Scientist: Our target is a DUF951 domain-containing protein from a Clostridiales bacterium: MPLPLSVGEKVKMKKKHPCGGDVFTLQRVGADIRASCDTCGSHIRMPRRDFEKRIKKIEGAEVNSSPDRGKELEKGAD

The starting design is an antibody Fv: VH: QVQLVQSGAEVRKPGASVKVSCKASGDSFSDYIYSWVRQAPGQGLEWMGSILPARDSTAYAQKFQGRVTITADESTSTAYMELSSLRSEDTAIYYCAREDDSKDALDSWGKGTLVTVSS VL: DIQMTQSPSTLSASIGDRVTITCRASEGIYDFLAWYQQKPGKAPKLLIYKATSLESGAPSRFSGSGSGTDFTLTISSLQPDDFATYYCQQLYQSPGTFGGGTKLEIK

Predicted starting complex, target first:
């Protein structure tokens, strides 16, 4: 049963990225996850099940990153 | 299907900068990743960086960190790559390419922009 | 960074031959591996995505296999149009590194 993950959410991963960062922002949520490291911008992809196992904590979505942004975040499907 | 139309060939001297454009035709420009890949004469392909315009999310190869800037203009559906402090070894064809969201691969490529850096 | 080791760097073959080209990742990349074909003076063209899926319009004589660290591109019966340079690329994590290429030449 998949975790309720959404595009734009930030997750703290159990292992740090080589740059030292451990918080990632979800960019695509589906059968595979694509996420970017908040510290260095590197992207990573992996199967959703394996990604979920590596999550330490779901930290929530970034809010109001642009004052005039009206775009709805893309929702992923499993 | 997307078409990627790149700006024309450029000649620069060492120490200058160059900015290459990549105009995408098609829907949803902002929702796809656009990557920049270069190829020096007779050499292989080298990934430089990428942008996801909808999130203004960029990633750069460490080799180019500090010299390359990748941007996007959503109103014109155009991605840009600017490379500064040019050296002769930066002479290459610079490609833009788009990742298909379902393939996780560069399925559409521009024709390339030749940048020549000569002393 | 993930190193992509592609072999051989040059391959000479005859029309009708079965050809294999290998690509090895320095760490596990699941199936996030693409193969590209490039002819002189042209942009690369996607051939295989997700290690094994044939791109629309690519000839069925091309196939990809592997997962994890070891990947193979196979041409079952070489045709004249197949003489080109082939590259693998990992798309598991940034930077999306390419293999060094395999130039496939007519024997």

How does it sit?

Colleague: Every structure and binding effect we discuss is computed, not measured. H: and L: mark the antibody's heavy and light chains, each numbered sequentially; unprefixed residues are the target's. The Fv lies across the target's strands. Acidic CDR-H3 faces Arg28, Arg34 and Arg45, while CDR-H2 covers Gln27. CDR-L3 pairs backbone to backbone with His43 and Arg45, and CDR-L1 reaches Met46, Pro47 and helical Asp50.

Scientist: What does H:A59D/H:D101E/L:F32Y do?

Colleague: H:Ala59 grazes Gly41 through His43, H:Asp101 salt-bridges Arg28 and Arg34, and L:Phe32 rests against Asp32, Arg45 and Met46. Computed binding goes up, making this candidate the incumbent. L:Tyr32 adds hydrogen bonds to Asp32 and the Met46 backbone, and H:Asp59 bonds to the His43 backbone. These may outweigh H:Glu101 dropping the Arg28 salt bridge, though no mutation is isolated.

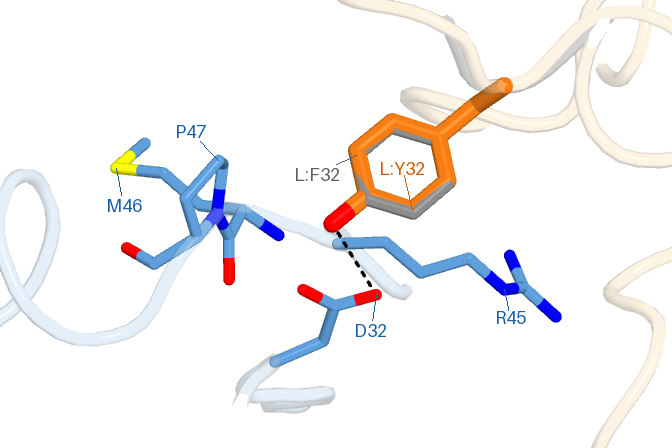
L:F32Y beside Asp32, Arg45, Met46 and Pro47, with the old side chain gray, the new orange and target residues blue. In every panel, a dashed line is a polar contact in that particular model; the text goes by what most predictions agree on, which may be fewer bonds.

Scientist: And H:I33L/H:D104E/L:Y30Q/L:L91F?

Colleague: H:Ile33 touches Arg34, H:Asp104 salt-bridges Arg28 and Arg45, L:Tyr30 covers Met46, Pro47 and Asp50, and L:Leu91's backbone bonds to Arg45. Computed binding goes down sharply. No reliable placement emerges, so contacts cannot explain why.

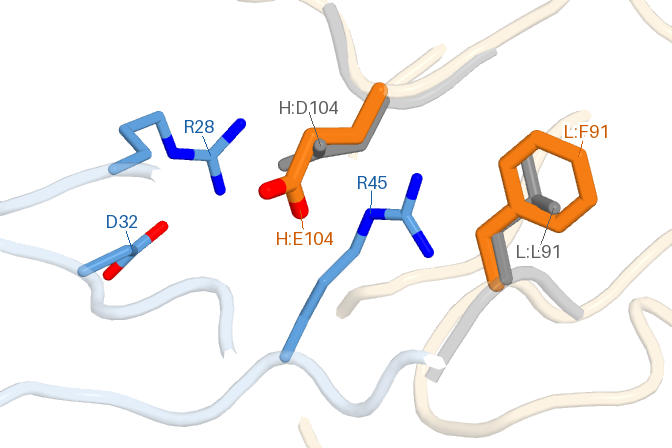
H:D104E and L:L91F near Arg28, Asp32 and Arg45.

Scientist: What about H:S57T/H:E101D/L:S94T?

Colleague: H:Ser57 hydrogen-bonds to His43, H:Glu101 holds Arg28 and Arg34, and L:Ser94 touches Ser42 and bonds to the His43 backbone. This is a poorer predicted binder. H:Asp101 regains the Arg28 salt bridge, but H:Thr57 only brushes His43 and L:Thr94 leaves Ser42. Those losses may matter in this combination.

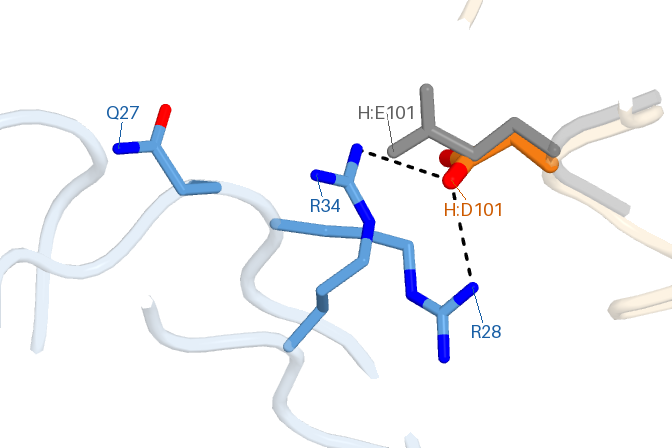
H:E101D with Gln27, Arg28 and Arg34.

Scientist: How does H:D59P/H:D104E/L:Y30V fare?

Colleague: H:Asp59 bonds to the His43 backbone, H:Asp104 pairs with Arg28 and Arg45, and L:Tyr30 hydrogen-bonds to Asp50. Computed binding goes down a long way. H:Glu104 keeps its salt bridges but fits less closely against Arg45, H:Pro59 loses the hydrogen bond, and L:Val30 reaches only Pro47. Valine is probably too short to replace the ring.

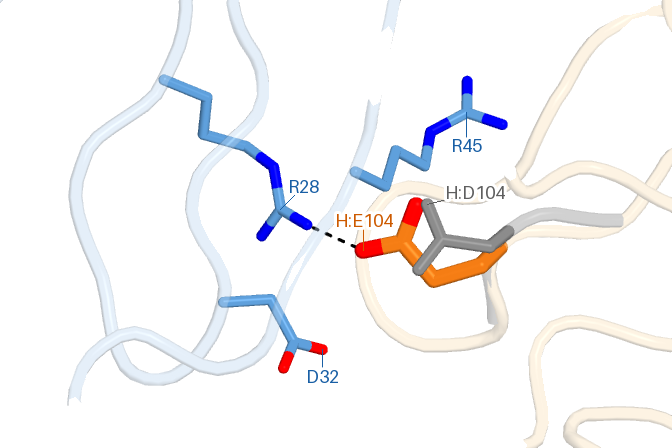
H:D104E among Arg28, Asp32 and Arg45.

Scientist: What happens with L:G96E alone?

Colleague: L:Gly96, in CDR-L3, has no lasting target contact. The candidate is a better predicted binder and becomes the incumbent. L:Glu96 salt-bridges Arg45 and hydrogen-bonds to His43, while nearby heavy-chain contacts rearrange. The carboxylate likely puts unused space to work beside a positive charge.

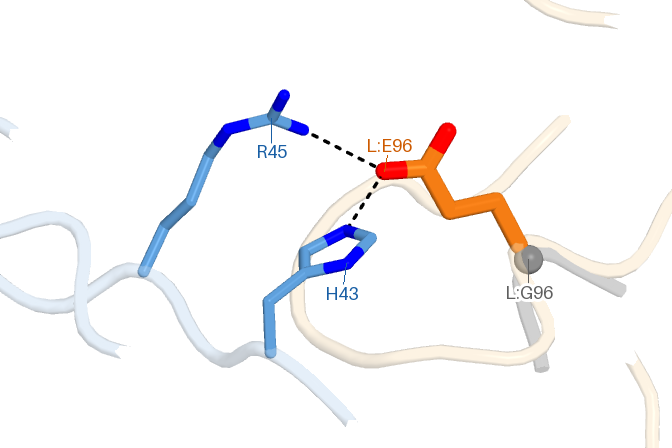
L:G96E with His43 and Arg45.

Scientist: And H:E99D/L:Y32L/L:E96S on that background?

Colleague: H:Glu99 and L:Glu96 both salt-bridge Arg45, and L:Tyr32 bonds to Asp32 while covering Arg45 through Pro47. Computed binding goes down steeply. H:Asp99 keeps its bridge, but L:Ser96 disengages and L:Leu32 touches only Arg45. Removing both a charge and a hydrogen-bonding ring probably leaves this strand poorly held.

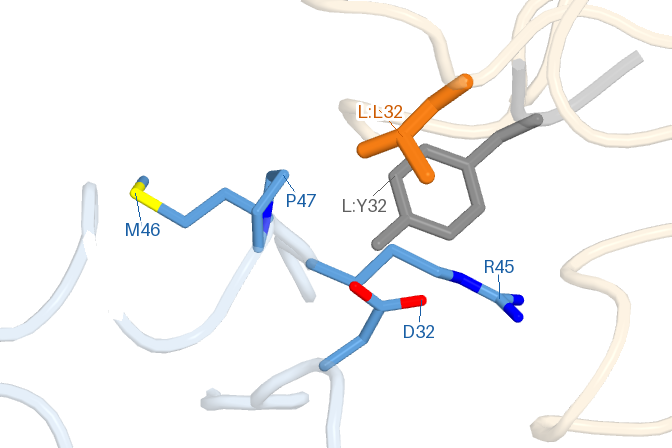
L:Y32L near Asp32, Arg45, Met46 and Pro47.

Scientist: What comes of H:R55Y/H:S57P/L:Y30K/L:S94R?

Colleague: H:Arg55 and H:Ser57 meet Gln27, L:Tyr30 holds Asp50, and L:Ser94 bonds to the His43 backbone. It is a much poorer predicted binder, with no trustworthy arrangement to inspect. Adding positive charges opposite an arginine-rich face could hurt, but that is conjecture.

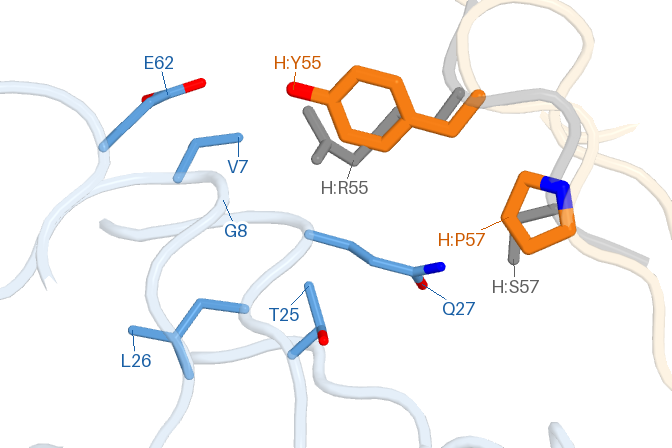
H:R55Y and H:S57P around Val7, Thr25, Leu26 and Gln27.

Scientist: How about H:R55F/H:S57T/H:D59A/L:S94T?

Colleague: H:Arg55 lies against Gln27, H:Ser57 hydrogen-bonds to it, and H:Asp59 and L:Ser94 bond to His43. Computed binding goes up, and the incumbent changes to this candidate. H:Phe55 spans Thr25 and Gln27, H:Thr57 keeps the Gln27 bond and adds Gly41, and L:Thr94 adds a bond to Ser42. H:Glu101 now bridges Arg28 and Arg34, while H:Ala59 gives up its bonds. Broader coverage plausibly helps, but both threonines also appeared in a poorer predicted binder, so credit belongs to the combination.

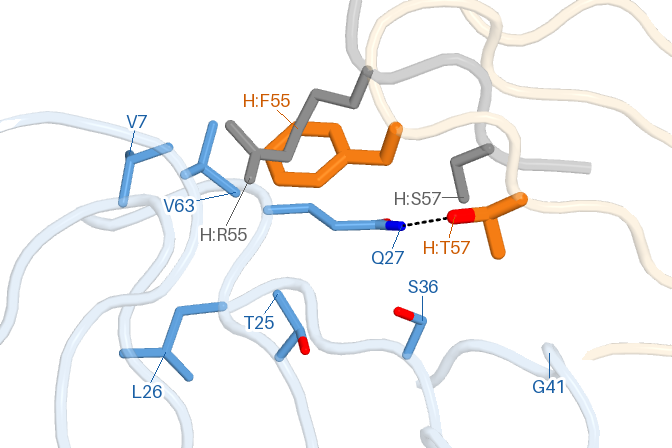
H:R55F and H:S57T near Thr25, Gln27 and Gly41.

Scientist: What does H:T58D/H:D104E/L:Y30F/L:L91F give?

Colleague: H:Thr58 skims Cys40 and Gly41, H:Asp104 bridges Arg28 and Arg45, L:Tyr30 bonds to Asp50, and L:Leu91's backbone holds Arg45. The result is a poorer predicted binder. H:Asp58 stays peripheral and L:Phe91 adds contact with Arg45, but H:Glu104 loses the Arg45 bridge and L:Phe30 lacks the hydroxyl for Asp50. The polar losses probably outweigh the extra contact.

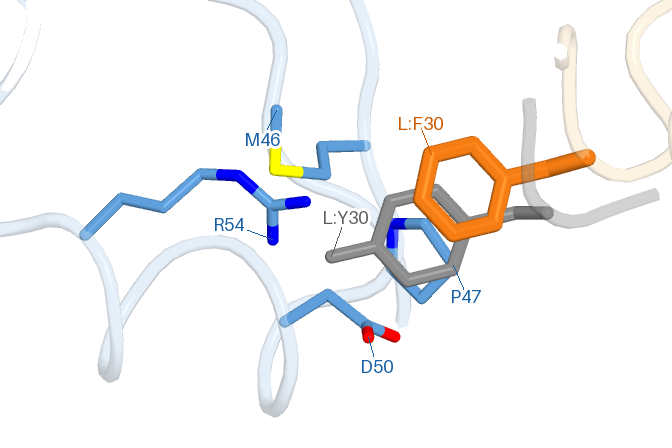
L:Y30F beside Met46, Pro47, Asp50 and Arg54.

Scientist: And H:I33H/L:Y92L/L:E96N?

Colleague: H:Ile33 contacts Arg34, L:Tyr92 lies along Arg45 with their backbones bonded, and L:Glu96 holds His43 and Arg45. Computed binding goes down markedly. The Fv settles differently, with H:His33 at Arg45, L:Leu92 at Arg34 and L:Asn96 hardly engaged. Weakening CDR-L3's hold on Arg45 may permit the shift.

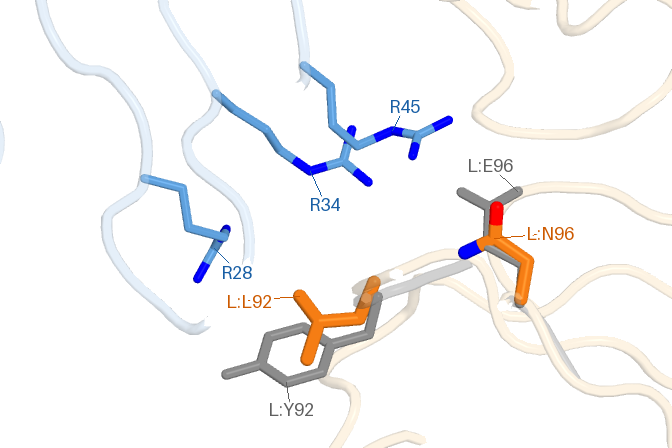
L:Y92L and L:E96N with Arg28, Arg34 and Arg45.

Scientist: Where does H:L52W/H:D104E/L:L91I lead?

Colleague: H:Leu52 touches Gln27, H:Asp104 bridges Arg28 and Arg45, and L:Leu91 bonds to Arg45 through its backbone. This candidate is a far poorer predicted binder. L:Ile91 preserves that bond, but H:Glu104 again loses the Arg45 bridge. H:Trp52 meets Arg34 instead of Gln27, and H:Phe55 leaves Thr25, suggesting that the bulky indole disturbs CDR-H2.

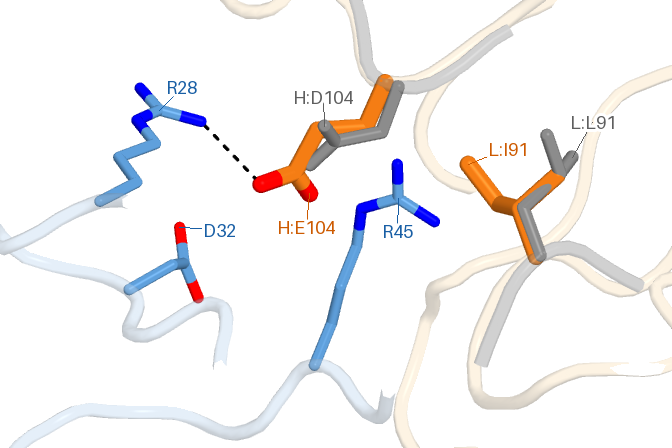
H:D104E and L:L91I beside Arg28, Asp32 and Arg45.

Scientist: What about just H:F55Y?

Colleague: H:Phe55 covers Thr25 and Gln27. With the mutation, computed binding goes down. H:Tyr55 keeps Gln27 but loses Thr25 and gains no hydrogen bond. Its hydroxyl may displace the ring without finding a partner.

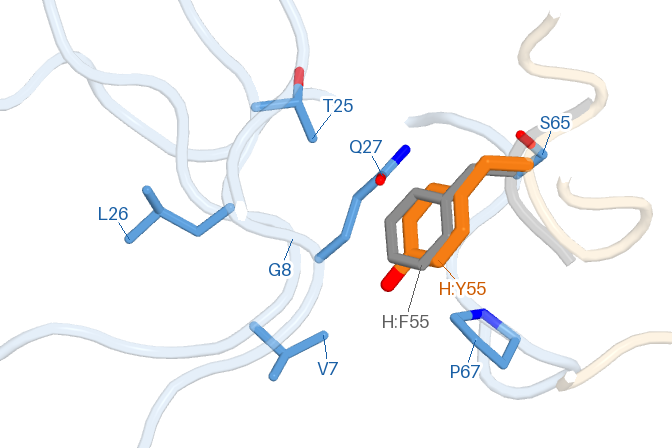
H:F55Y near Val7, Thr25, Leu26 and Gln27.

Scientist: How does H:S50Y/H:L52M/L:Y32H do?

Colleague: H:Ser50 scarcely reaches His43, H:Leu52 contacts Gln27, and L:Tyr32 bonds to Asp32 and the Met46 backbone. It is a substantially poorer predicted binder. Its placement is too uncertain to read contacts from, though histidine may be too short to make tyrosine's bonds.

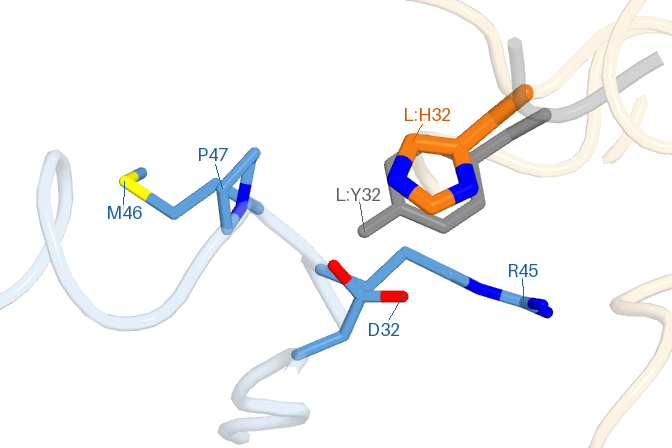
L:Y32H with Asp32, Arg45, Met46 and Pro47.

Scientist: And H:A59S/H:D104G/L:Y30D/L:Y92F?

Colleague: H:Ala59 grazes Gly41 and Ser42, H:Asp104 holds Arg28 and Arg45, L:Tyr30 covers Met46, Pro47 and Asp50, and L:Tyr92 lines Arg45. Computed binding goes down heavily. In a changed orientation, H:Ser59 brushes Pro47, H:Gly104 has no steady partner, and L:Asp30 and L:Phe92 meet Arg28. Moving an acid from CDR-H3 to CDR-L1 may draw that arginine across.

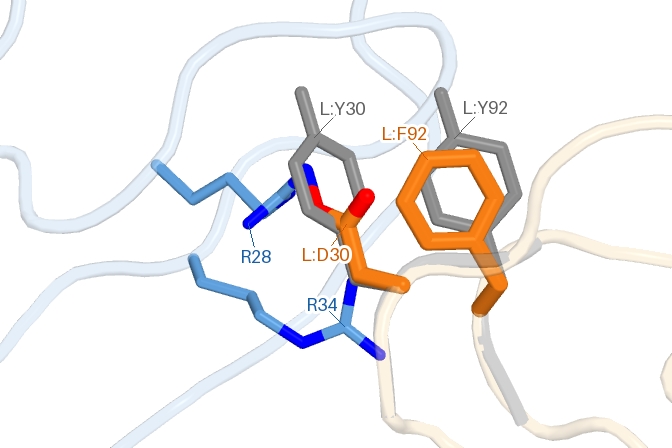
L:Y92F and L:Y30D with Arg28 and Arg34.

Scientist: What follows from H:L52Y/H:F55W/H:D104L/L:Y92L?

Colleague: H:Leu52 and H:Phe55 cover Gln27, while H:Asp104 and L:Tyr92 flank Arg45. The candidate is a much poorer predicted binder. The Fv relocates: H:Tyr52 meets Ile44 and Arg45, H:Trp55 nestles among Met13, Phe24 and Met46, H:Leu104 touches Arg34, and L:Leu92 touches Arg28. The new hydrophobic contacts apparently cannot replace the original polar network.

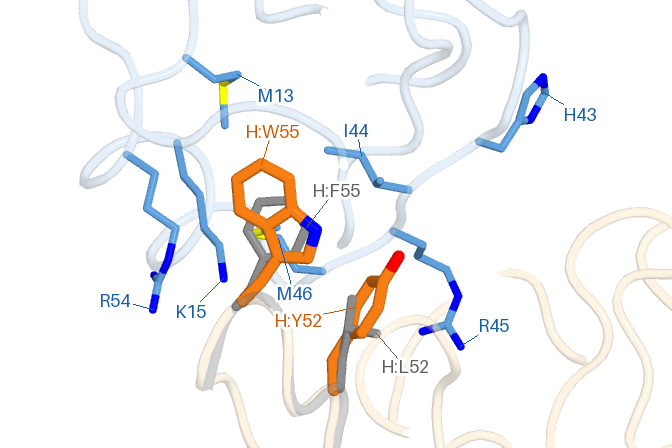
H:F55W and H:L52Y around Met13, Ile44, Arg45 and Met46.

Scientist: What does L:Y92D do by itself?

Colleague: L:Tyr92 rests along Arg45 and pairs with its backbone. Computed binding goes down severely. L:Asp92 salt-bridges Arg34 and Lys75, but in another binding arrangement. Tyrosine's side chain probably keeps CDR-L3 aligned with the strand. Leucine and phenylalanine here also accompanied shifts, though alongside other mutations.

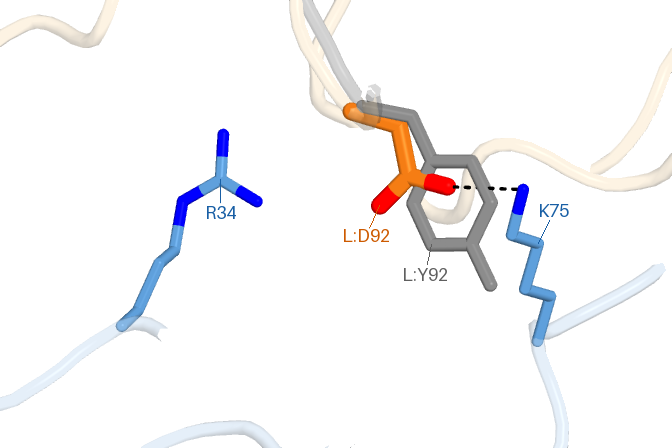
L:Y92D with Arg34 and Lys75.

Scientist: How about H:T58S/L:L91I/L:Y92W/L:E96I?

Colleague: H:Thr58 skims Cys40 and Gly41, while L:Leu91, L:Tyr92 and L:Glu96 all hold Arg45. This is a far poorer predicted binder. The Fv repositions, with the L:Ile91 and L:Trp92 backbones bonding to Arg34, L:Ile96 grazing Arg45 and H:Ser58 grazing Asp50. A large ring evidently does not ensure alignment, at least without the glutamate.

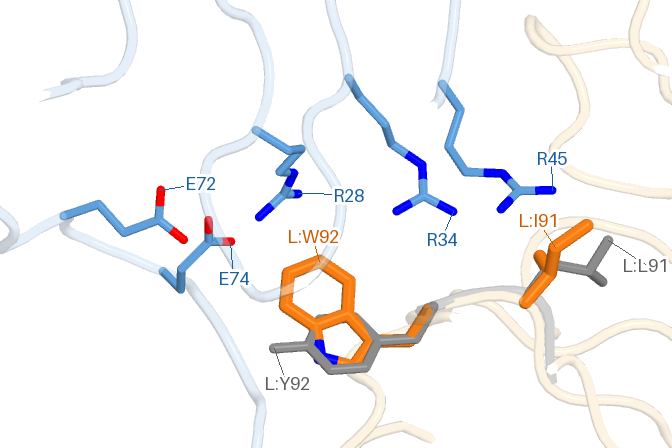
L:Y92W and L:L91I near Arg28, Arg34 and Arg45.

Scientist: And L:T94I?

Colleague: L:Thr94 hydrogen-bonds to Ser42 and the His43 backbone. Computed binding goes down sharply. L:Ile94 still touches both residues, but the hydrogen bonds vanish, even the one between backbones, and L:Gln93 leaves Ile44. The hydroxyl shared by serine and threonine likely secures this strand pairing.

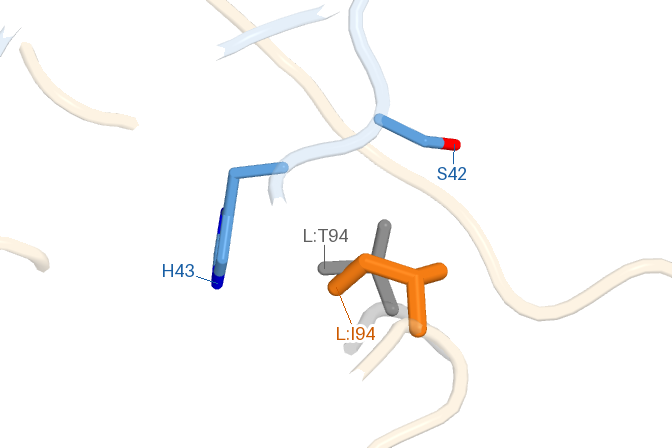
L:T94I beside Ser42 and His43.

Scientist: Which design is best overall?

Colleague: The incumbent, carrying H:R55F/H:S57T/H:D101E/L:F32Y/L:S94T/L:G96E, with H:Ala59 restored. It is a far better predicted binder than the start, and its interface is confidently modelled.

Its sequence is: VH: QVQLVQSGAEVRKPGASVKVSCKASGDSFSDYIYSWVRQAPGQGLEWMGSILPAFDTTAYAQKFQGRVTITADESTSTAYMELSSLRSEDTAIYYCAREDESKDALDSWGKGTLVTVSS VL: DIQMTQSPSTLSASIGDRVTITCRASEGIYDYLAWYQQKPGKAPKLLIYKATSLESGAPSRFSGSGSGTDFTLTISSLQPDDFATYYCQQLYQTPETFGGGTKLEIK

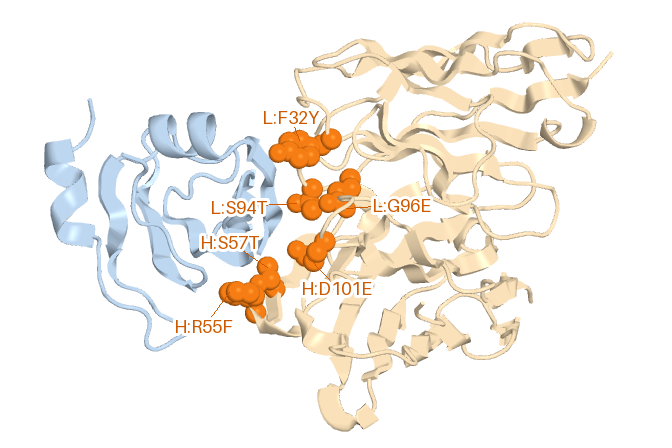
The final complex, with the target pale blue, the binder pale orange and side chains differing from the start as orange spheres.

Scientist: So what does this target want from a binder?

Colleague: The predictions favor acids around its arginines: H:Glu99, H:Asp104 and L:Glu96 at Arg45, with H:Glu101 at Arg28 and Arg34. They also favor CDR-L3 paired along Ser42 through Arg45, supported by L:Tyr92 and a small hydroxyl-bearing residue such as L:Thr94. Single mutations give the clearest support for L:Tyr92, L:Thr94, L:Glu96 and H:Phe55, whose plain ring covers Thr25 and Gln27. In CDR-L1, L:Tyr30 and L:Tyr32 suit the surface by combining rings against Met46 and Pro47 with hydrogen bonds to Asp50 and Asp32, respectively.

The predictions argue against replacing L:Tyr92, putting a hydrophobic residue in place of L:Thr94, or adding a hydroxyl to H:Phe55. Less certainly, since those mutations came in groups, they disfavor lengthening or neutralizing H:Asp104, enlarging H:Leu52 and removing either CDR-L1 tyrosine. New salt bridges appear worthwhile only when the strand pairing survives.